The target is a hydrogenase maturation protease from a Saprospiraceae bacterium.

Target sequence: MSDILLIGIGNISRGDDGIGWLFADEMELYFGQSVTVQKEFQLVVEDALKITEYDTVIFVDASENKLENGFEFRKVEAPHVIKTEFTSHAQTPENIIFLASDLFQNKNDAYLMEISGQDWELGEDLSEYGRQNLHHAMMFLKKWLVENMNLQLSAISESG

Starting nanobody, numbered sequentially along its chain: DVQLVESGGGLVQAGGSLRVSCAASGRFLSSLDTGWFRQAPGKEREFVAAISWNGDSTYYADSVKGRFTISRDSAKNTVYLQMNSLKPEDTAVYYCAAVLFLYPEYLPRPNGWAYWGQGTQVTVSS

All structures and binding outcomes here are computed predictions, not measurements.

Q: What happens with F28L in the binder's CDR1 loop and Y103P in CDR3?

A: The pair is predicted to be very harmful. Phe28 originally nestles among target Ile12, Leu22 and Leu126, while Tyr103 rests against target Tyr30 and His135. The mutant cannot be placed reliably. Leucine may underfill the first site or proline may distort CDR3, but their effects cannot be separated.

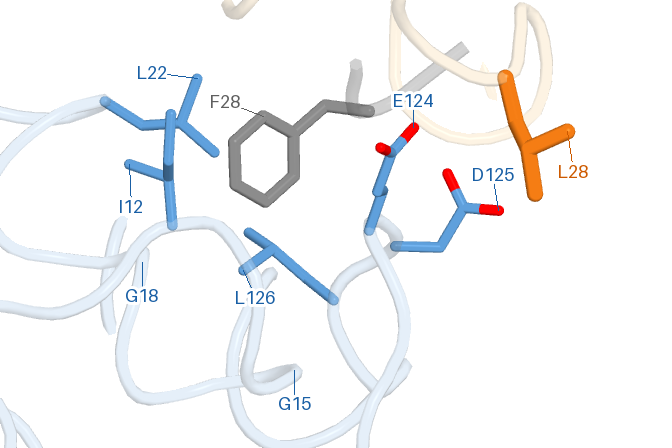
F28L overlaid on the earlier pose near target Ile12, Leu22 and Leu126, with the old side chain gray, the new one orange and target residues blue. These views use one predicted model apiece and draw its polar contacts as dashes; the text goes by what most predictions agree on, which may be fewer bonds.

Q: How do Y106I and W113I, both in CDR3, fare?

A: This mutant is a poorer predicted binder than the start. Tyr106 lay against target Ile156, and Trp113 only grazed target Leu29. The new binding position is uncertain, and those modest contacts do not readily explain why.

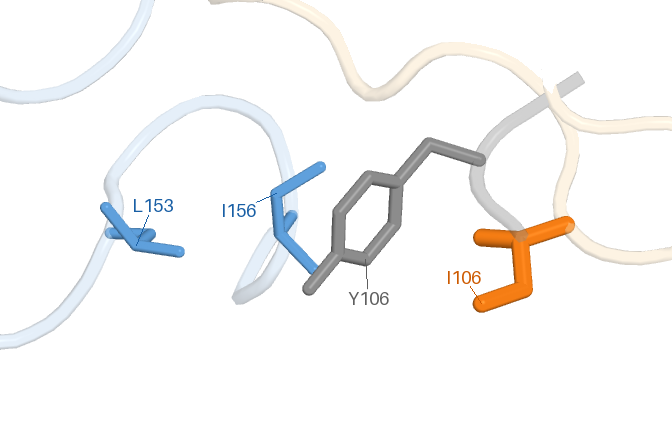
Y106I overlaid on the earlier pose, beside target Leu153 and Ile156.

Q: What about L100F, F101Y and N111E in CDR3?

A: Together they are far inferior by the score. Leu100 and Phe101 sat against target helices, both touching Leu134, and Asn111 hydrogen-bonded to target Glu158. No dependable complex emerges. Larger side chains may crowd the helices, and the new glutamate could repel Glu158.

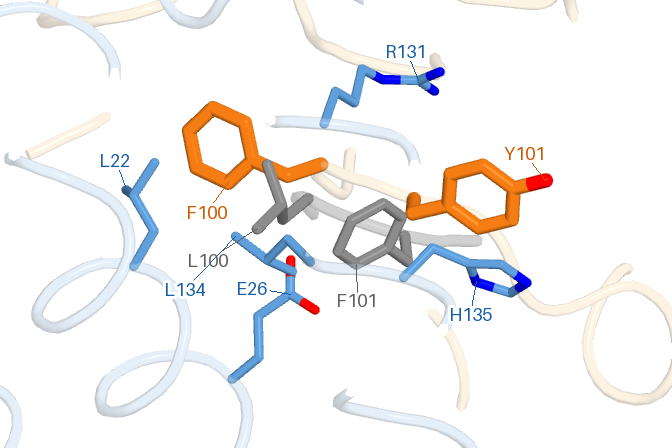
L100F and F101Y with target Leu22, Glu26, Arg131, Leu134 and His135.

Q: What does Y106F do alone?

A: It is predicted to be harmless but no help, so the start remains the current lead. Without its hydroxyl, the ring trades target Ile156 for Tyr30, Leu153 and Ala155. Binder Glu105 gains a salt bridge to target Lys142, while binder Phe28 loses some packing and a backbone hydrogen bond. These changes may cancel.

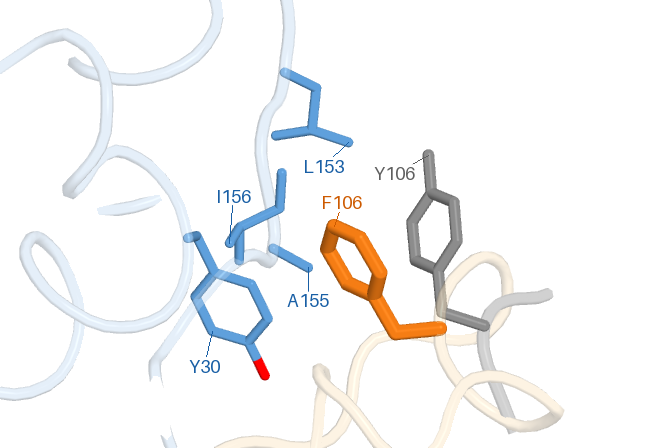
Y106F among target Tyr30, Leu153, Ala155 and Ile156.

Q: What follows from S31L in CDR1 with N111P in CDR3?

A: They are predicted to diminish binding. The Ser31 backbone hydrogen-bonded to target Arg131, and Asn111 met target Ala155 and Glu158. Proline cannot donate a hydrogen bond and restricts the loop, but with the mutant's placement in doubt, the bulkier leucine could equally be responsible.

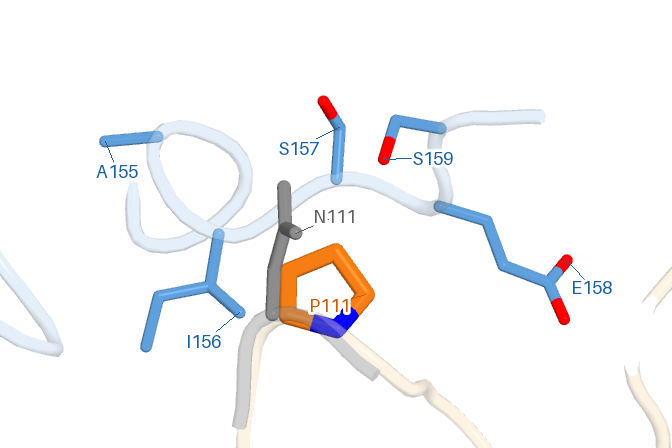
N111P beside target Ala155 through Ser159.

Q: How does the binder respond to L100R with N111F?

A: It becomes a much poorer predicted binder, with no trustworthy docked position. Leu100 contacted target Leu22, Glu26 and Leu134. Although Glu26 is acidic, burying arginine near the leucines is probably costly. Phenylalanine also lacks the amide that Asn111 offered target Glu158.

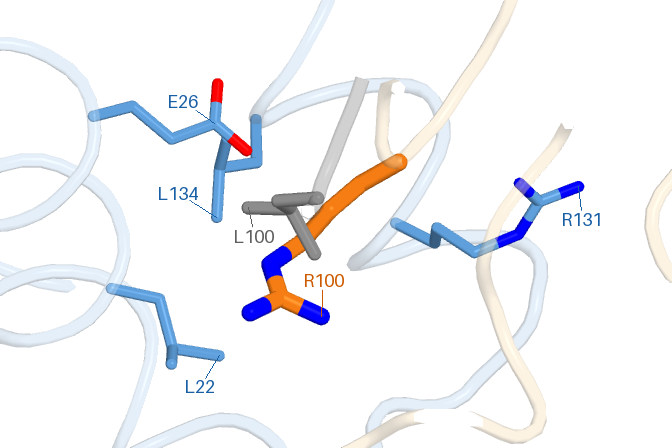
L100R with target Leu22, Glu26, Arg131 and Leu134.

Q: What is the effect of F101Y by itself?

A: This edit is predicted to be very harmful. Phe101 pressed against target Arg131, Leu134 and His135, and adding just a hydroxyl leaves no convincing complex. The site may lack room or a partner for that group. This edit could have been enough to sink the earlier triple mutant.

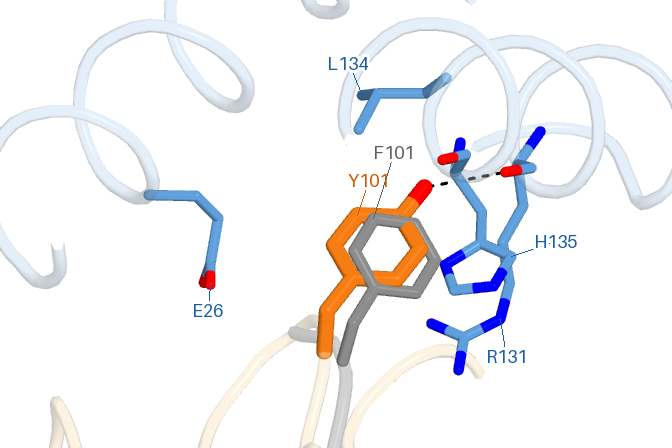
F101Y beside target Glu26, Arg131, Leu134 and His135.

Q: And N111S by itself?

A: The score is essentially unchanged, and the edit is not kept. Serine gives up the hydrogen bond to target Glu158 and the packing on Ala155, merely brushing nearby residues. Those asparagine contacts therefore seem dispensable.

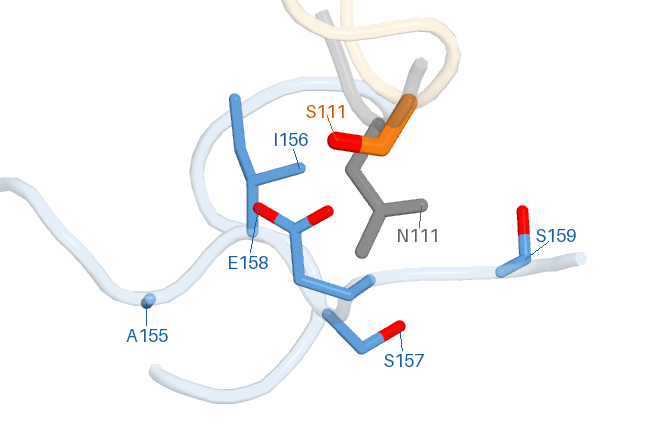
N111S near target Ala155, Ile156 and Glu158.

Q: What do S30W, S31N and D33K do in CDR1?

A: Predicted binding diminishes sharply. Ser30 hydrogen-bonded to target Asp125, while target Arg131 was held by the Ser31 backbone and a salt bridge from Asp33. The mutant's contacts are unresolved. Lysine facing arginine suggests charge repulsion, though the other edits may contribute.

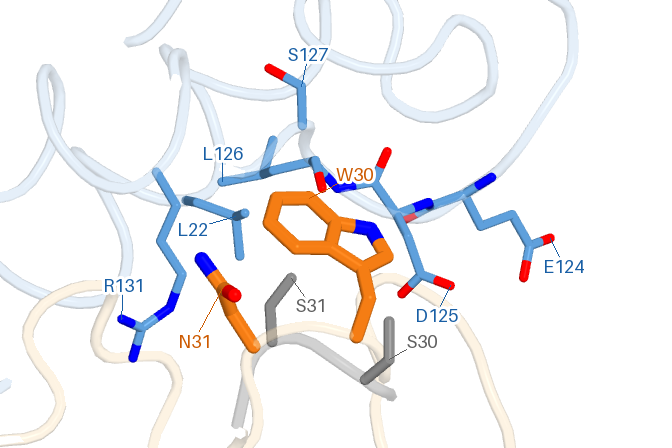
S30W and S31N overlaid on the earlier pose, near target Asp125, Leu126 and Arg131.

Q: How does A114P in CDR3 compare?

A: It is level with the current lead by the score and is set aside. Alanine and proline both just skim target Leu29, as suits a peripheral position. Binder Phe28 and Leu100 each lose a little packing, at no evident cost.

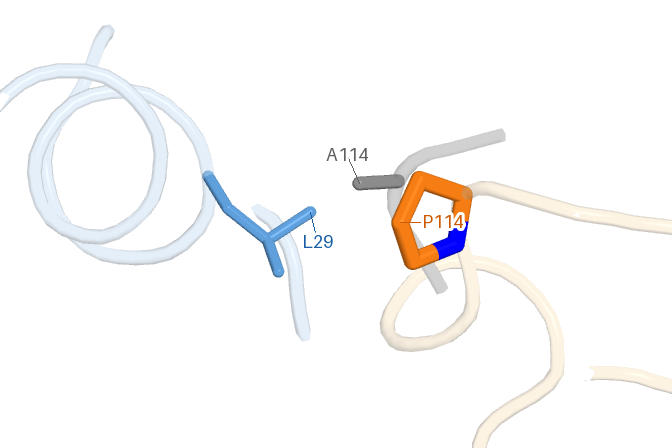
A114P next to target Leu29.

Q: What comes of W53Y in CDR2?

A: It is predicted to boost binding, and this mutant becomes the current lead. Like tryptophan, tyrosine lies against target Glu128 and Arg131, but it adds a hydrogen bond to Glu128, a plausible source of the gain. Elsewhere, binder Ser31 now touches target Leu126, while binder Phe28 lets go of target Glu124.

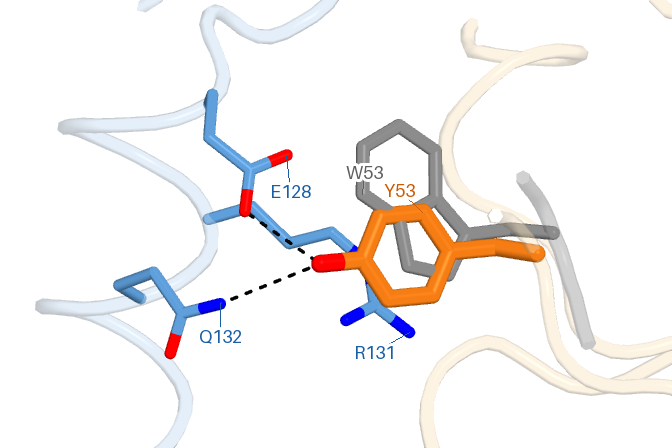
W53Y with target Glu128, Arg131 and Gln132.

Q: With Tyr53 in place, what does F28H do?

A: The mutant is far inferior by the score. Phe28 contacted target Ile12, Leu22, Asp125 and Leu126, whereas histidine yields no reliable arrangement. Its smaller, more polar ring probably suits this largely hydrophobic pocket poorly.

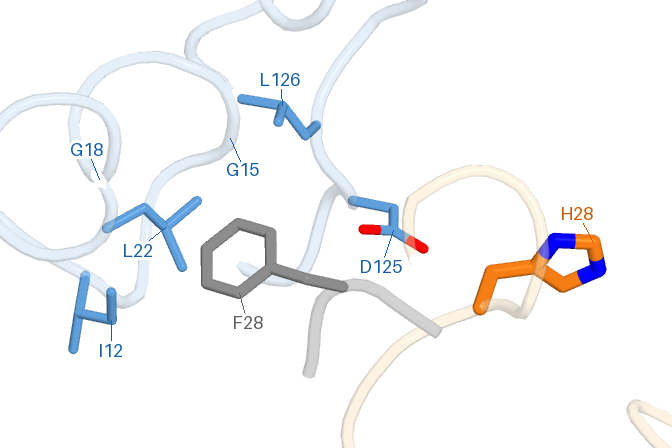
F28H overlaid on the earlier pose, among target Ile12, Leu22, Asp125 and Leu126.

Q: What about F28Y, Y103L and Y106L together?

A: The result is a better predicted binder, and all three edits join the current lead. Tyr28 keeps phenylalanine's packing and adds hydrogen bonds to the target backbone at Ile12 and Gly15. Leu103 retains target Tyr30 and also reaches Met139. Where Tyr106 had no stable contact in the previous lead, Leu106 meets nonpolar target Leu153, Ala155 and Ile156. Binder Glu105 also forms a salt bridge with target Lys142. The credit belongs to the set, since no edit was tested alone.

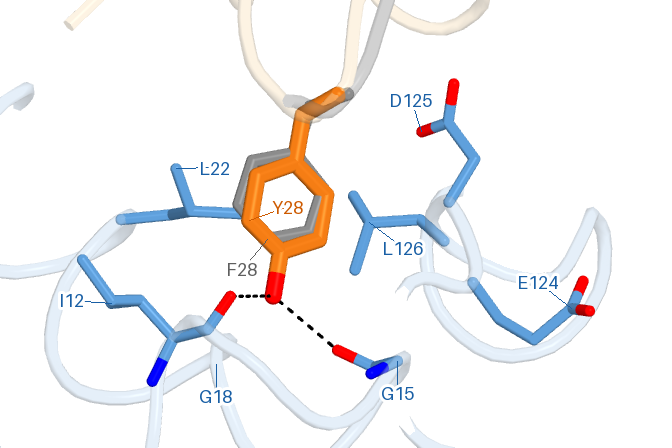
F28Y with target Ile12, Gly15, Leu22 and Leu126.

Q: How does D33F fare on this background?

A: It is predicted to be very harmful. The salt bridge from Asp33 to target Arg131 disappears, and phenylalanine finds no lasting partner. Binder Phe101 and Glu105 lose some packing too. This lone edit suggests that the charge pair matters.

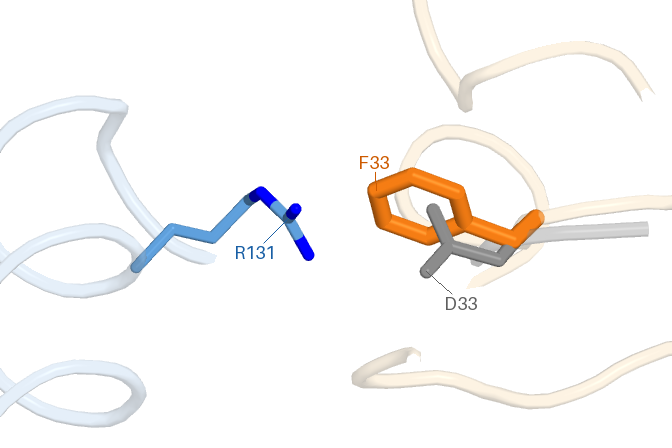
D33F beside target Arg131.

Q: What happens with D33V, L103F and L106R?

A: Predicted binding falls steeply, and the binder's position becomes uncertain. Valine cannot form the salt bridge to target Arg131. Phenylalanine may crowd the leucine's site at target Tyr30 and Met139, and arginine brings charge to the patch around target Leu153 and Ile156. Any of these could contribute.

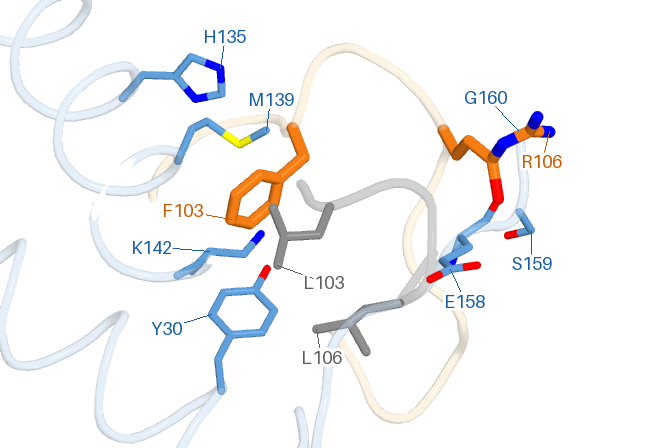
L103F and L106R with target Tyr30, Met139, Lys142 and Glu158.

Q: What do F101V and N111G do?

A: The pair is predicted to be helpful and is kept. Phe101 touched target Arg131, Leu134, His135 and Met138. Valine retains only His135, but its backbone hydrogen-bonds to target Glu26 and Tyr30, perhaps because a smaller side chain lets the loop settle closer. Gly111 loses the bond to target Glu158, while binder Arg27 gains a salt bridge to target Glu124. Neither edit's share is isolated.

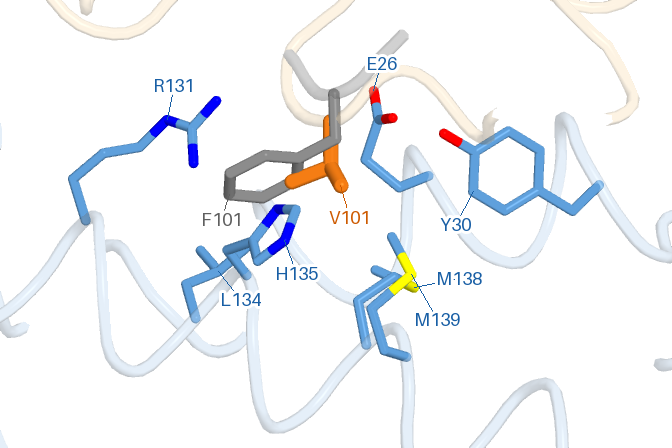
F101V among target Glu26, Tyr30, His135 and Met138.

The best design carries F28Y, W53Y, F101V, Y103L, Y106L and N111G. It is a far better predicted binder than the start, with a confidently modelled interface.

Final sequence: DVQLVESGGGLVQAGGSLRVSCAASGRYLSSLDTGWFRQAPGKEREFVAAISYNGDSTYYADSVKGRFTISRDSAKNTVYLQMNSLKPEDTAVYYCAAVLVLLPELLPRPGGWAYWGQGTQVTVSS

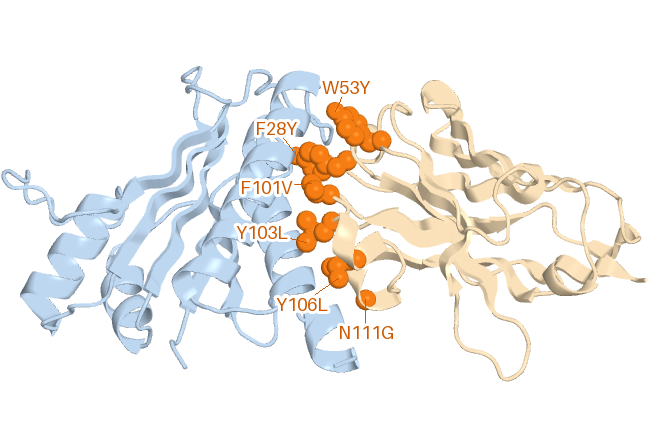
The final complex, with the target pale blue, the binder pale orange and side chains that differ from the start as orange spheres.

Against this target, the predictions favor a large aromatic at binder position 28, where tyrosine both fills the pocket and bonds to the target backbone. They also favor Asp33 opposite target Arg131 and Tyr53 beside target Glu128. In CDR3, the preferred combination is aliphatic: Leu100 and Val101 against the target helices, with Leu103 and Leu106 around target Tyr30 and Leu153. Binder Arg27 and Glu105 add salt bridges, while positions 111 and 114 tolerate some change.

The predictions argue most clearly against histidine at binder position 28, tyrosine at 101 and losing the acid at 33. Arginine at 100 or 106 and proline at 103 or 111 also look unfavorable, though they appeared only alongside other edits.